A tyrosine on a helix was the landmark of this site, and the starting nanobody both packed against it and hydrogen-bonded to it. It belonged to the target, a BTB domain-containing protein from the fungal family Mycenaceae. Every structure and outcome described here was computed, and no binding was tested in the laboratory.

Target sequence: MSSPPAKRQRTEDAPITRSEIWKRDGSVVLQAANTRFRVHWSILEQSSTVFRYMQALSRPADQPSVDGCPVVEISADPRDVEQLLNALYIPTFLSQKALPLPTVGSLIRLGRKYQFKDLFDSAVARLTDEYPITLEDFDAVRG

Starting nanobody sequence: DVQLVESGGGLVQPGGSLRLSCAASESIIRHPFMAWYRQGPGEQRELVAVINTSGNTGYADSVKGRFTISRDNAKNMVYLLMSNLRPEDTAVYYCNRLGDDPWGQGTQVTVSS

Folding the sequences together gives this model.
Amino acid sequence: MSSPPAKRQRTEDAPITRSEIWKRDGSVVLQAANTRFRVHWSILEQSSTVFRYMQALSRPADQPSVDGCPVVEISADPRDVEQLLNALYIPTFLSQKALPLPTVGSLIRLGRKYQFKDLFDSAVARLTDEYPITLEDFDAVRG
Amino acid sequence: DVQLVESGGGLVQPGGSLRLSCAASESIIRHPFMAWYRQGPGEQRELVAVINTSGNTGYADSVKGRFTISRDNAKNMVYLLMSNLRPEDTAVYYCNRLGDDPWGQGTQVTVSS
């Protein structure tokens, strides 16, 4: 129960949705477009040098927070972020016999962008082994 | 509209120095992190240096002690001072807000004996 305080611009201008990926003990909230994901710095940093720099150089005064977690805005498709986080959090995700091509694409795009090197290499191998598509072919249709 | 313009590259002998400049729109430079990347022929872009709004920095191991990233928020500029250059530093150098689109055209650095 809340009184709507004159339809403040922050409520009308930003319809934020929360992903089902919302870890109760998370330490960071990633925001891609209007979708938020609550996850752990330690999981992101372990696999990505970019996120390690983000964590190490993040300042609380430079970022809003939600429930004690800094909100870090990233320029990425939230559907790609969801696949990346599934790959990081679900131990058997990459062990599936056939990952869908859109999922492999998500992992290639974000693995390259945020320098998740091992994940990127695994996704490229899946692309060539399971779909006989080279990285060059994949990159050519992006453009 | 968001623009990044890198400049200051050129041909230099091993052991030399160059200072790269990045002119960025105000919306880009106000991002919490700005970085320099480099890309050699047939390679992927490699993160070499990062700086936050307060001036704290991080460096790839391959350039620590030789490269210095800095920023001038009043002029919307990010810089990379490269010292003691080696042939393996030859690349196109890009400034960017930590992997986000858009990318500039970059500036070529060639270190050749």
């Amino acid at each position: 129960m809340s009184s709507p305080p004159a339809k403040r611009q922050r409520t009308e201008d930003a319809p934020i949705t929360r992903s089902e990926i919302w870890k109760r003990d998370g330490s960071v909230v990633l925001q891609a477009a209007n979708t938020r994901f609550r996850v752990h710095w330690s999981i992101l940093e372990q696999s990505s040098t970019v996120f390690r720099y983000m964590q190490a150089l993040s300042r609380p005064a430079d970022q809003p927070s939600v429930d004690g977690c800094p909100v870090v805005e990233i320029s990425a498709d939230p559907r790609d972020v969801e696949q990346l986080l599934n790959a990081l959090y679900i131990p058997t995700f990459l062990s599936q016999k056939a990952l869908p091509l859109p999922t492999v694409g998500s992992l290639i795009r974000l693995g390259r962008k945020y320098q998740f090197k091992d994940l990127f290499d695994s996704a490229v191998a899946r692309l060539t082994d399971e779909y006989p598509i080279t990285l060059e072919d994949f990159d050519a249709v992006r453009g | 509209d968001v623009q990044l313009v890198e400049s200051g590259g050129g041909l230099v002998q091993p052991g030399g120095s160059l200072r790269l400049s990045c002119a960025a729109s105000e919306s880009i430079i106000r991002h919490p992190f700005m970085a320099w990347y480099r890309q050699g022929p047939g390679e992927q872009r490699e993160l070499v240096a990062v700086i936050n709004t307060s001036g704290n920095t991080g460096y790839a191991d391959s350039v620590k002690g030789r490269f210095t990233i800095s920023r001038d928020n009043a002029k919307n500029m990010v810089y990379l001072l490269m010292s003691n250059l080696r042939p393996e530093d030859t690349a196109v150098y890009y400034c960017n807000r930590l992997g986000d689109d858009p990318w500039g055209q970059g500036t070529q650095v060639t270190v050749s004996s």

Residues were numbered sequentially along each chain, without an antibody numbering scheme. The tyrosine was the target's Y53, which shared a hydrophobic helical surface with V50, M54 and L57. The binder initially covered this surface with F33 in CDR1, L47 in the framework, its own V50 in CDR2 and L98 in CDR3. Nearby, CDR2 reached the target's R59 and CDR3 reached its K113. Each trial altered the best design so far, called the parent.

Trial 1 combined two CDR3 replacements, L98->F and G99->Y. The leucine had packed against the target's V50 and M54, while the glycine only grazed K113. The pair was predicted to be strongly deleterious, and no reliable binding pose emerged. Two neighboring aromatic rings may have overcrowded the loop, although neither could be blamed individually.

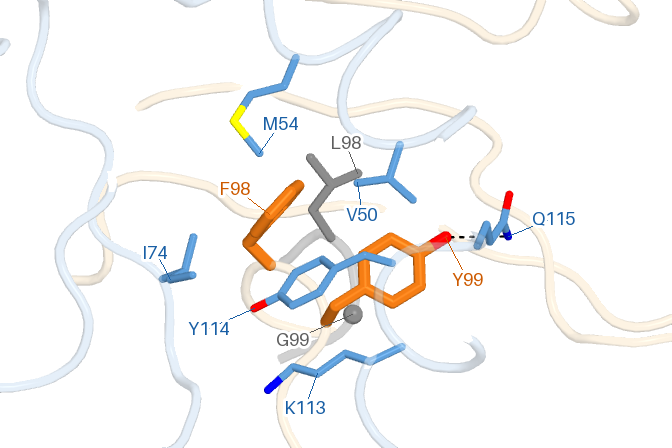
L98->F and G99->Y near the target's V50, M54, K113 and Y114, with old side chains in gray, new ones in orange and target residues in blue. Only one of the repeated predictions is pictured each time, with dashes for its possible hydrogen bonds; the text follows the consensus of the predictions, so the two can differ.

Trial 2 made the single replacement G99->A, at the glycine that brushed the target's K113. This was predicted to be beneficial, and the variant became the parent. The new methyl group packed against the target's V50 and Y114, although the binder's D100 lost its salt bridge to K113. Alanine probably filled a small hydrophobic gap, and may also have stiffened the loop.

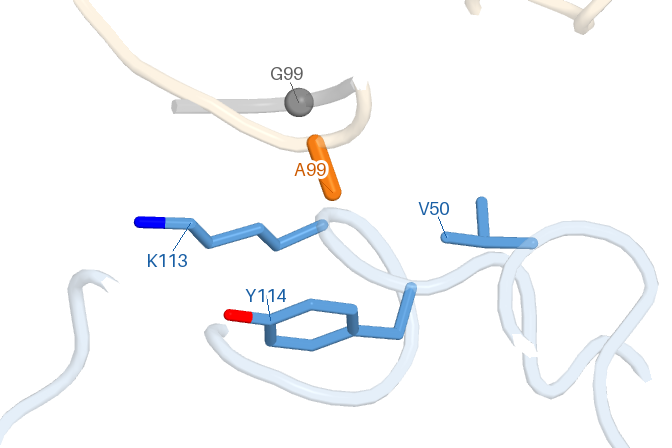
G99->A with the target's V50, K113 and Y114.

In trial 3, L98->Q replaced the leucine resting on the target's V50 and M54. It was expected to hurt binding severely, and the complex could not be modelled with confidence. Glutamine is similar to leucine in size, but its amide needs hydrogen-bond partners, which these nonpolar side chains were unlikely to supply.

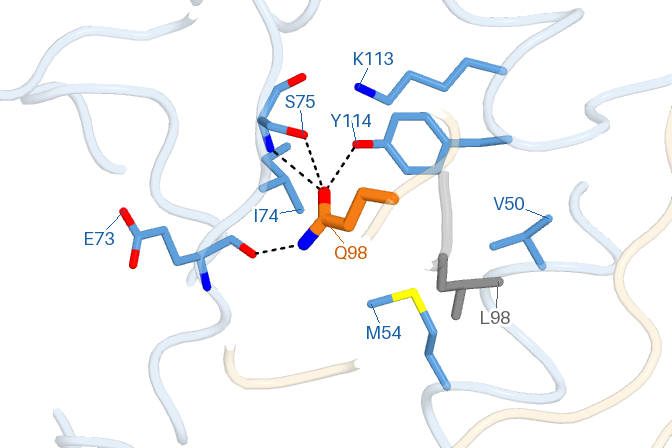
L98->Q with target residues including V50, M54 and I74.

Trial 4 moved to CDR2 with N52->R, where the asparagine had hydrogen-bonded to the backbone of the target's L57. The prediction was deleterious. Arginine kept that bond, packed against L57 and R59, and formed a salt bridge with the target's D62, while the binder's D101 gained one with K113. However, the arginine lay close to the positive R59, and the binder's F33 lost contact with M54. Repulsion and disturbed packing may have outweighed the new salt bridges.

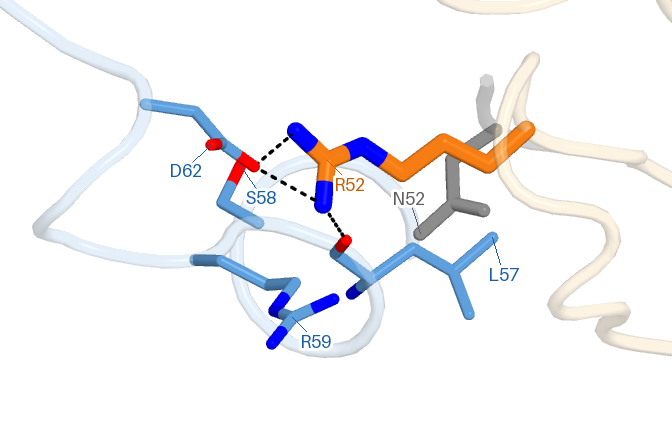
N52->R with the target's L57, S58, R59 and D62.

Trial 5 paired Y59->S in CDR2 with D100->F in CDR3. The tyrosine had made a backbone hydrogen bond to the target's Y53, and the aspartate by now only skimmed S75 and K113. Together they were expected to help, and both were carried forward. Serine preserved the backbone bond, while phenylalanine packed against the target's E73 and S75. The added packing was a plausible source of the gain, but neither replacement was tested alone.

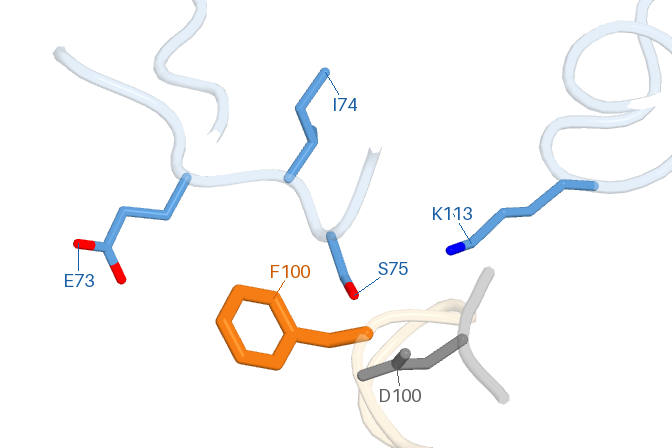
D100->F with the target's E73, I74, S75 and K113.

Trial 6 introduced N52->L and F100->K, changing the asparagine bonded to the target's L57 backbone and the ring lying on E73 and S75. The combination was predicted to be highly deleterious and gave no dependable pose. Leucine has no side-chain group for hydrogen bonding, and lysine lacks a flat packing surface, so either replacement could have been responsible.

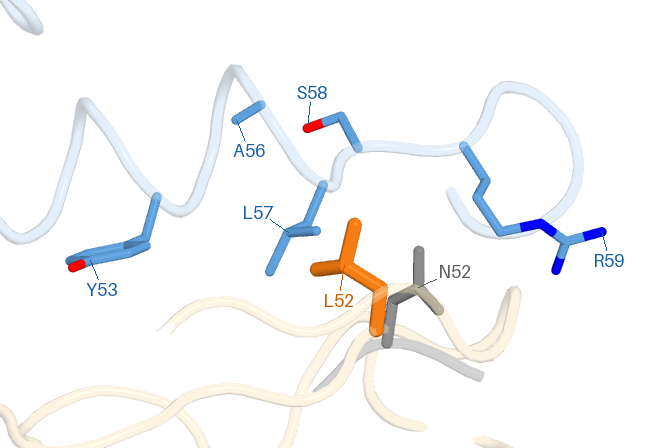
N52->L laid onto the parent's pose, near the target's L57, S58 and R59.

Trial 7 tested P32->Y in CDR1, at a proline in only glancing contact with the target's Q63. A large deleterious effect was predicted, with no trustworthy placement of the nanobody. So light a contact did not explain the result. Proline restricts the backbone and may have positioned the neighboring F33, or the tyrosine may simply have been too large.

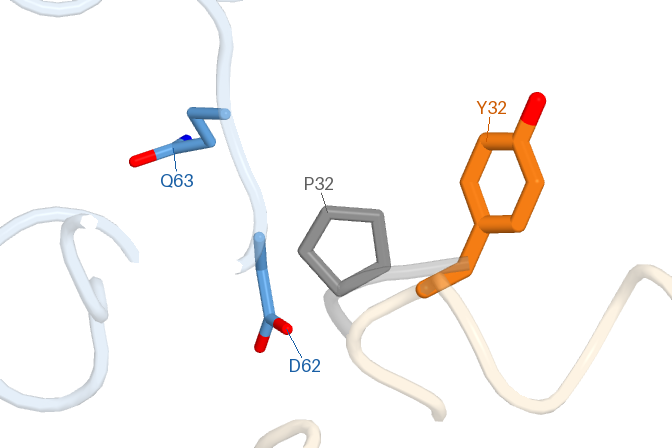
P32->Y laid onto the parent's pose, beside the target's D62 and Q63.

In trial 8, N52->G removed the side chain from the residue that hydrogen-bonded to the target's L57 backbone. This was expected to hurt. Glycine made no stable contact with the target, and new packing between the binder's N56 and L57 did not compensate. Taken with the arginine result, this suggested that the position suited a compact, neutral side chain able to form a hydrogen bond.

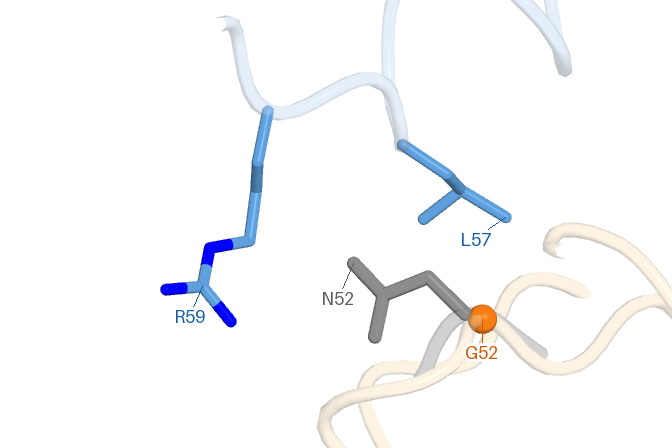
N52->G with the target's L57 and R59.

Trial 9 made the replacement S59->L, at the serine whose backbone bonded to the target's Y53. It was predicted to be neutral, so the parent kept serine. Leucine formed the same bond, as tyrosine had originally. Because the interaction used the binder's main chain, the identity of the side chain probably mattered little.

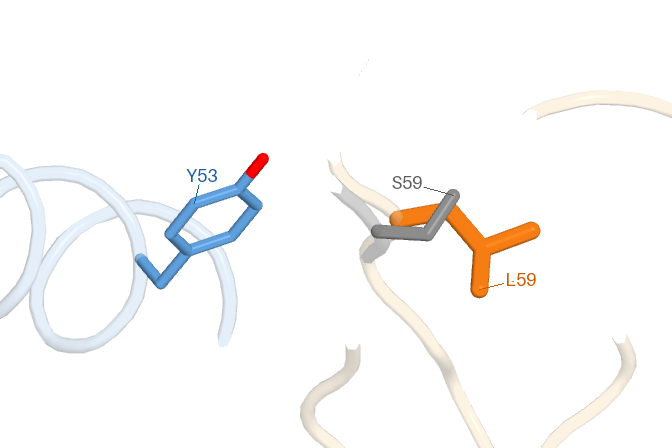
S59->L with the target's Y53.

Trial 10 tested I29->S in CDR1, where the isoleucine had no lasting contact with the target. The replacement was predicted to be beneficial and joined the parent. Serine made no steady contact either, and a backbone hydrogen bond from the binder's R45 to the target's Q115 disappeared. The contacts did not account for the gain, which may have come indirectly through the shape of the loop.

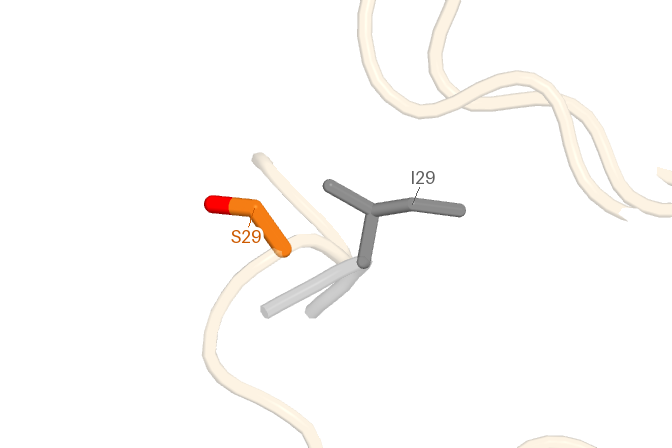
I29->S, with no target residue close enough to be drawn.

Trial 11 placed G58->A in CDR2, at a glycine that lightly touched the target's Y53 and L57. The predicted effect was neutral, and glycine stayed. Alanine packed against both residues, but the binder's N52 lost the packing it had by then developed against the target's R59. The gain and loss may have cancelled.

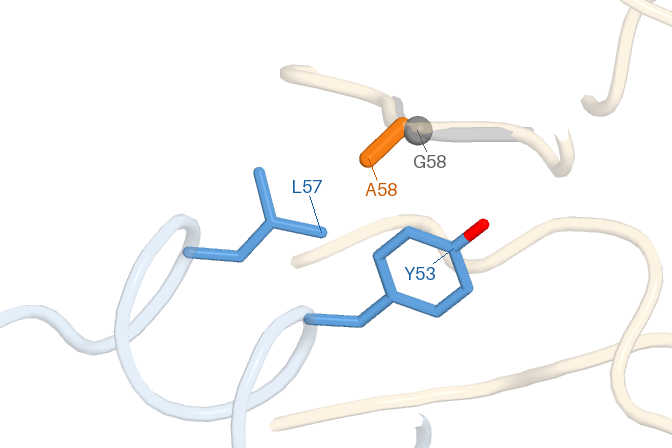
G58->A with the target's Y53 and L57.

Trial 12 examined D101->Q in CDR3. In the parent, this aspartate formed a salt bridge with the target's K113 and a backbone hydrogen bond with S75. The replacement was expected to hurt greatly. Glutamine held no steady contact, and the binder's F33, N52 and F100 lost their packing against S58, R59 and E73, respectively, although the R45 bond to Q115 returned. The negative charge probably anchored CDR3, with consequences across the interface.

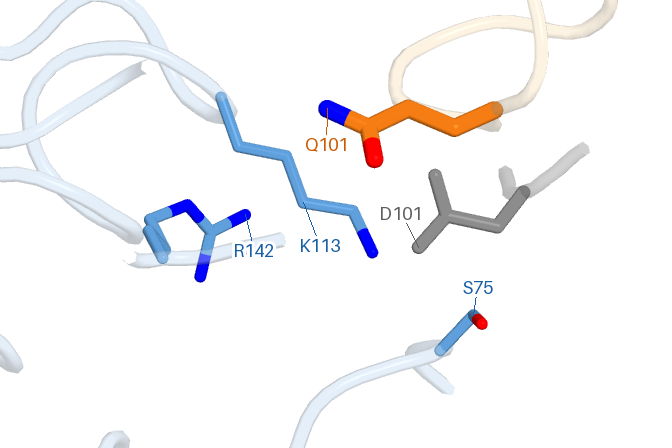
D101->Q with the target's S75, K113 and R142.

In trial 13, A99->Y enlarged the alanine that now nestled against the target's K113 and Y114. This was predicted to be strongly deleterious. Tyrosine packed against Y114 but not K113, and the binder's F100 lost contact with I74, as did N52 with R59. The R45 bond to Q115 again returned without rescuing the design. The space apparently accommodated a methyl group, whereas a ring displaced the surrounding contacts.

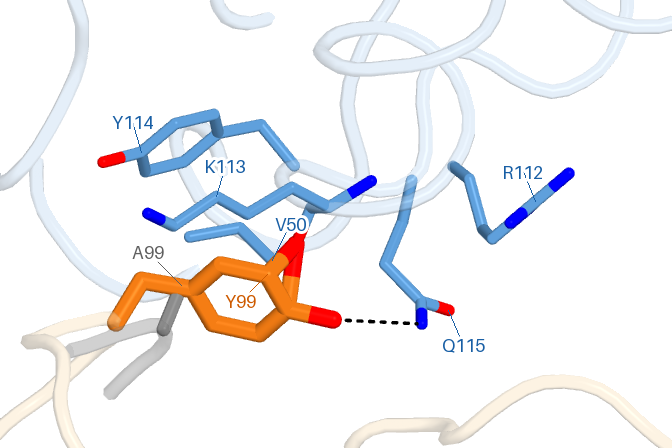
A99->Y with target residues including V50, K113 and Y114.

Trial 14 combined T53->A and S54->K in CDR2. The threonine had hydrogen-bonded to the target's R59 and D62 and packed against D62, while the serine bonded to and packed against R59. The pair was expected to hurt. Alanine made no stable contact, and lysine still lay against R59 but brought a like charge instead of a hydrogen bond. The binder's N52 also lost its R59 packing, and the backbone bond to Q115 passed from L47 to R45. Lost hydroxyl groups and repulsion were both plausible causes.

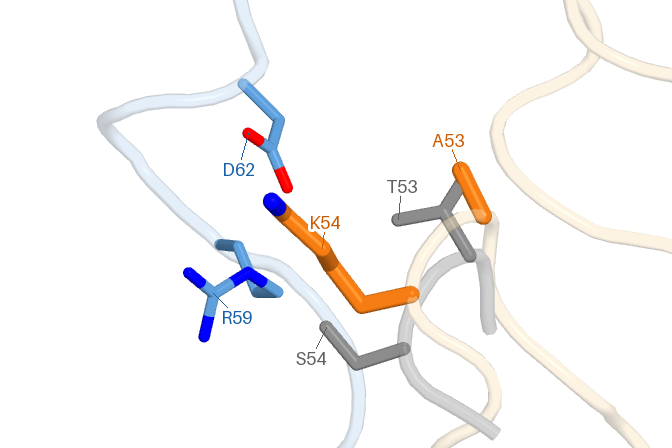
T53->A and S54->K with the target's R59 and D62.

Trial 15 paired N52->R with S54->D. Both original residues had packed against the target's R59, with asparagine hydrogen-bonding to the L57 backbone and serine to R59. The predicted effect was deleterious and large. Arginine retained the asparagine's contacts but again put positive charge near R59, which the aspartate scarcely reached. The binder's T53 lost its bonds to R59 and D62, and F33 left S58. The polar network probably depended on precise geometry that an opposite charge could not guarantee, though the aspartate was never tested alone.

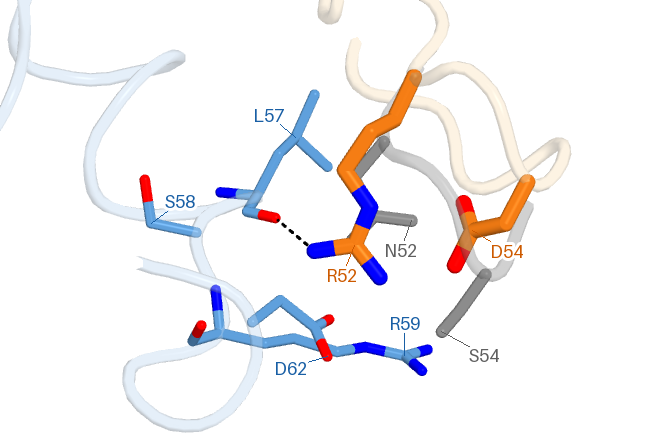
N52->R and S54->D with the target's L57, S58, R59 and D62.

Trial 16 made A99->R and D101->Y. The alanine had packed against the target's K113 and Y114, and the aspartate had engaged K113 and S75. This pair was expected to hurt severely, and no convincing pose was found. It put a long, positive side chain near K113 while removing that lysine's acidic partner. Either change could have sufficed, given the earlier single replacements at these positions.

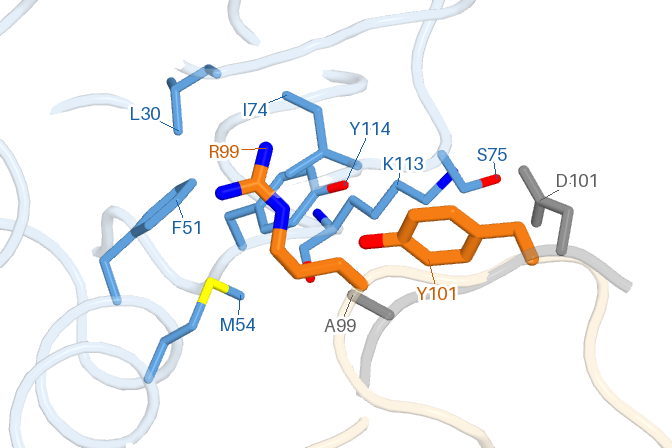
A99->R and D101->Y laid onto the parent's pose, near the target's S75, K113 and Y114.

The best design overall was the parent established in trial 10, carrying I29->S, Y59->S, G99->A and D100->F. It was predicted to bind far better than the starting nanobody, with a confidently modelled interface.

Final nanobody sequence: DVQLVESGGGLVQPGGSLRLSCAASESISRHPFMAWYRQGPGEQRELVAVINTSGNTGSADSVKGRFTISRDNAKNMVYLLMSNLRPEDTAVYYCNRLAFDPWGQGTQVTVSS

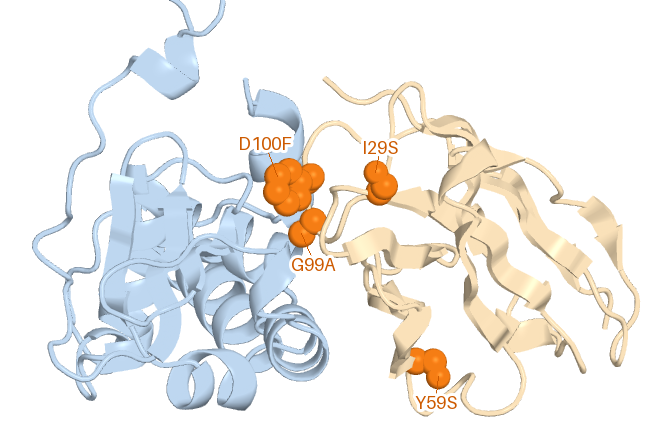
The whole final complex, with the target in pale blue, the binder in pale orange and side chains that differ from the start as orange spheres.

For this target, the predictions favored a hydrophobic center with closely fitted edges. The binder's F33, L47, V50 and L98 covered the target's V50, Y53, M54 and L57, although only L98 was varied, and it did not tolerate polar glutamine. The rest of CDR3 fared best with a small alanine at 99 against K113 and Y114, an aromatic ring at 100 over E73, I74 and S75, and an aspartate at 101 paired with K113. The support for that ring came only from paired replacements.

In CDR2, the predictions favored short, neutral hydrogen-bonding side chains, with N52 at the target's L57 backbone and T53 and S54 by its R59 and D62. Binder position 59 worked through its backbone and appeared permissive, while CDR1 did best with serine at 29 and proline retained at 32. The changes to avoid were bulk at 32 or 99, loss of the acid at 101, loss of the side chain at 52, and positive charge beside the target's R59.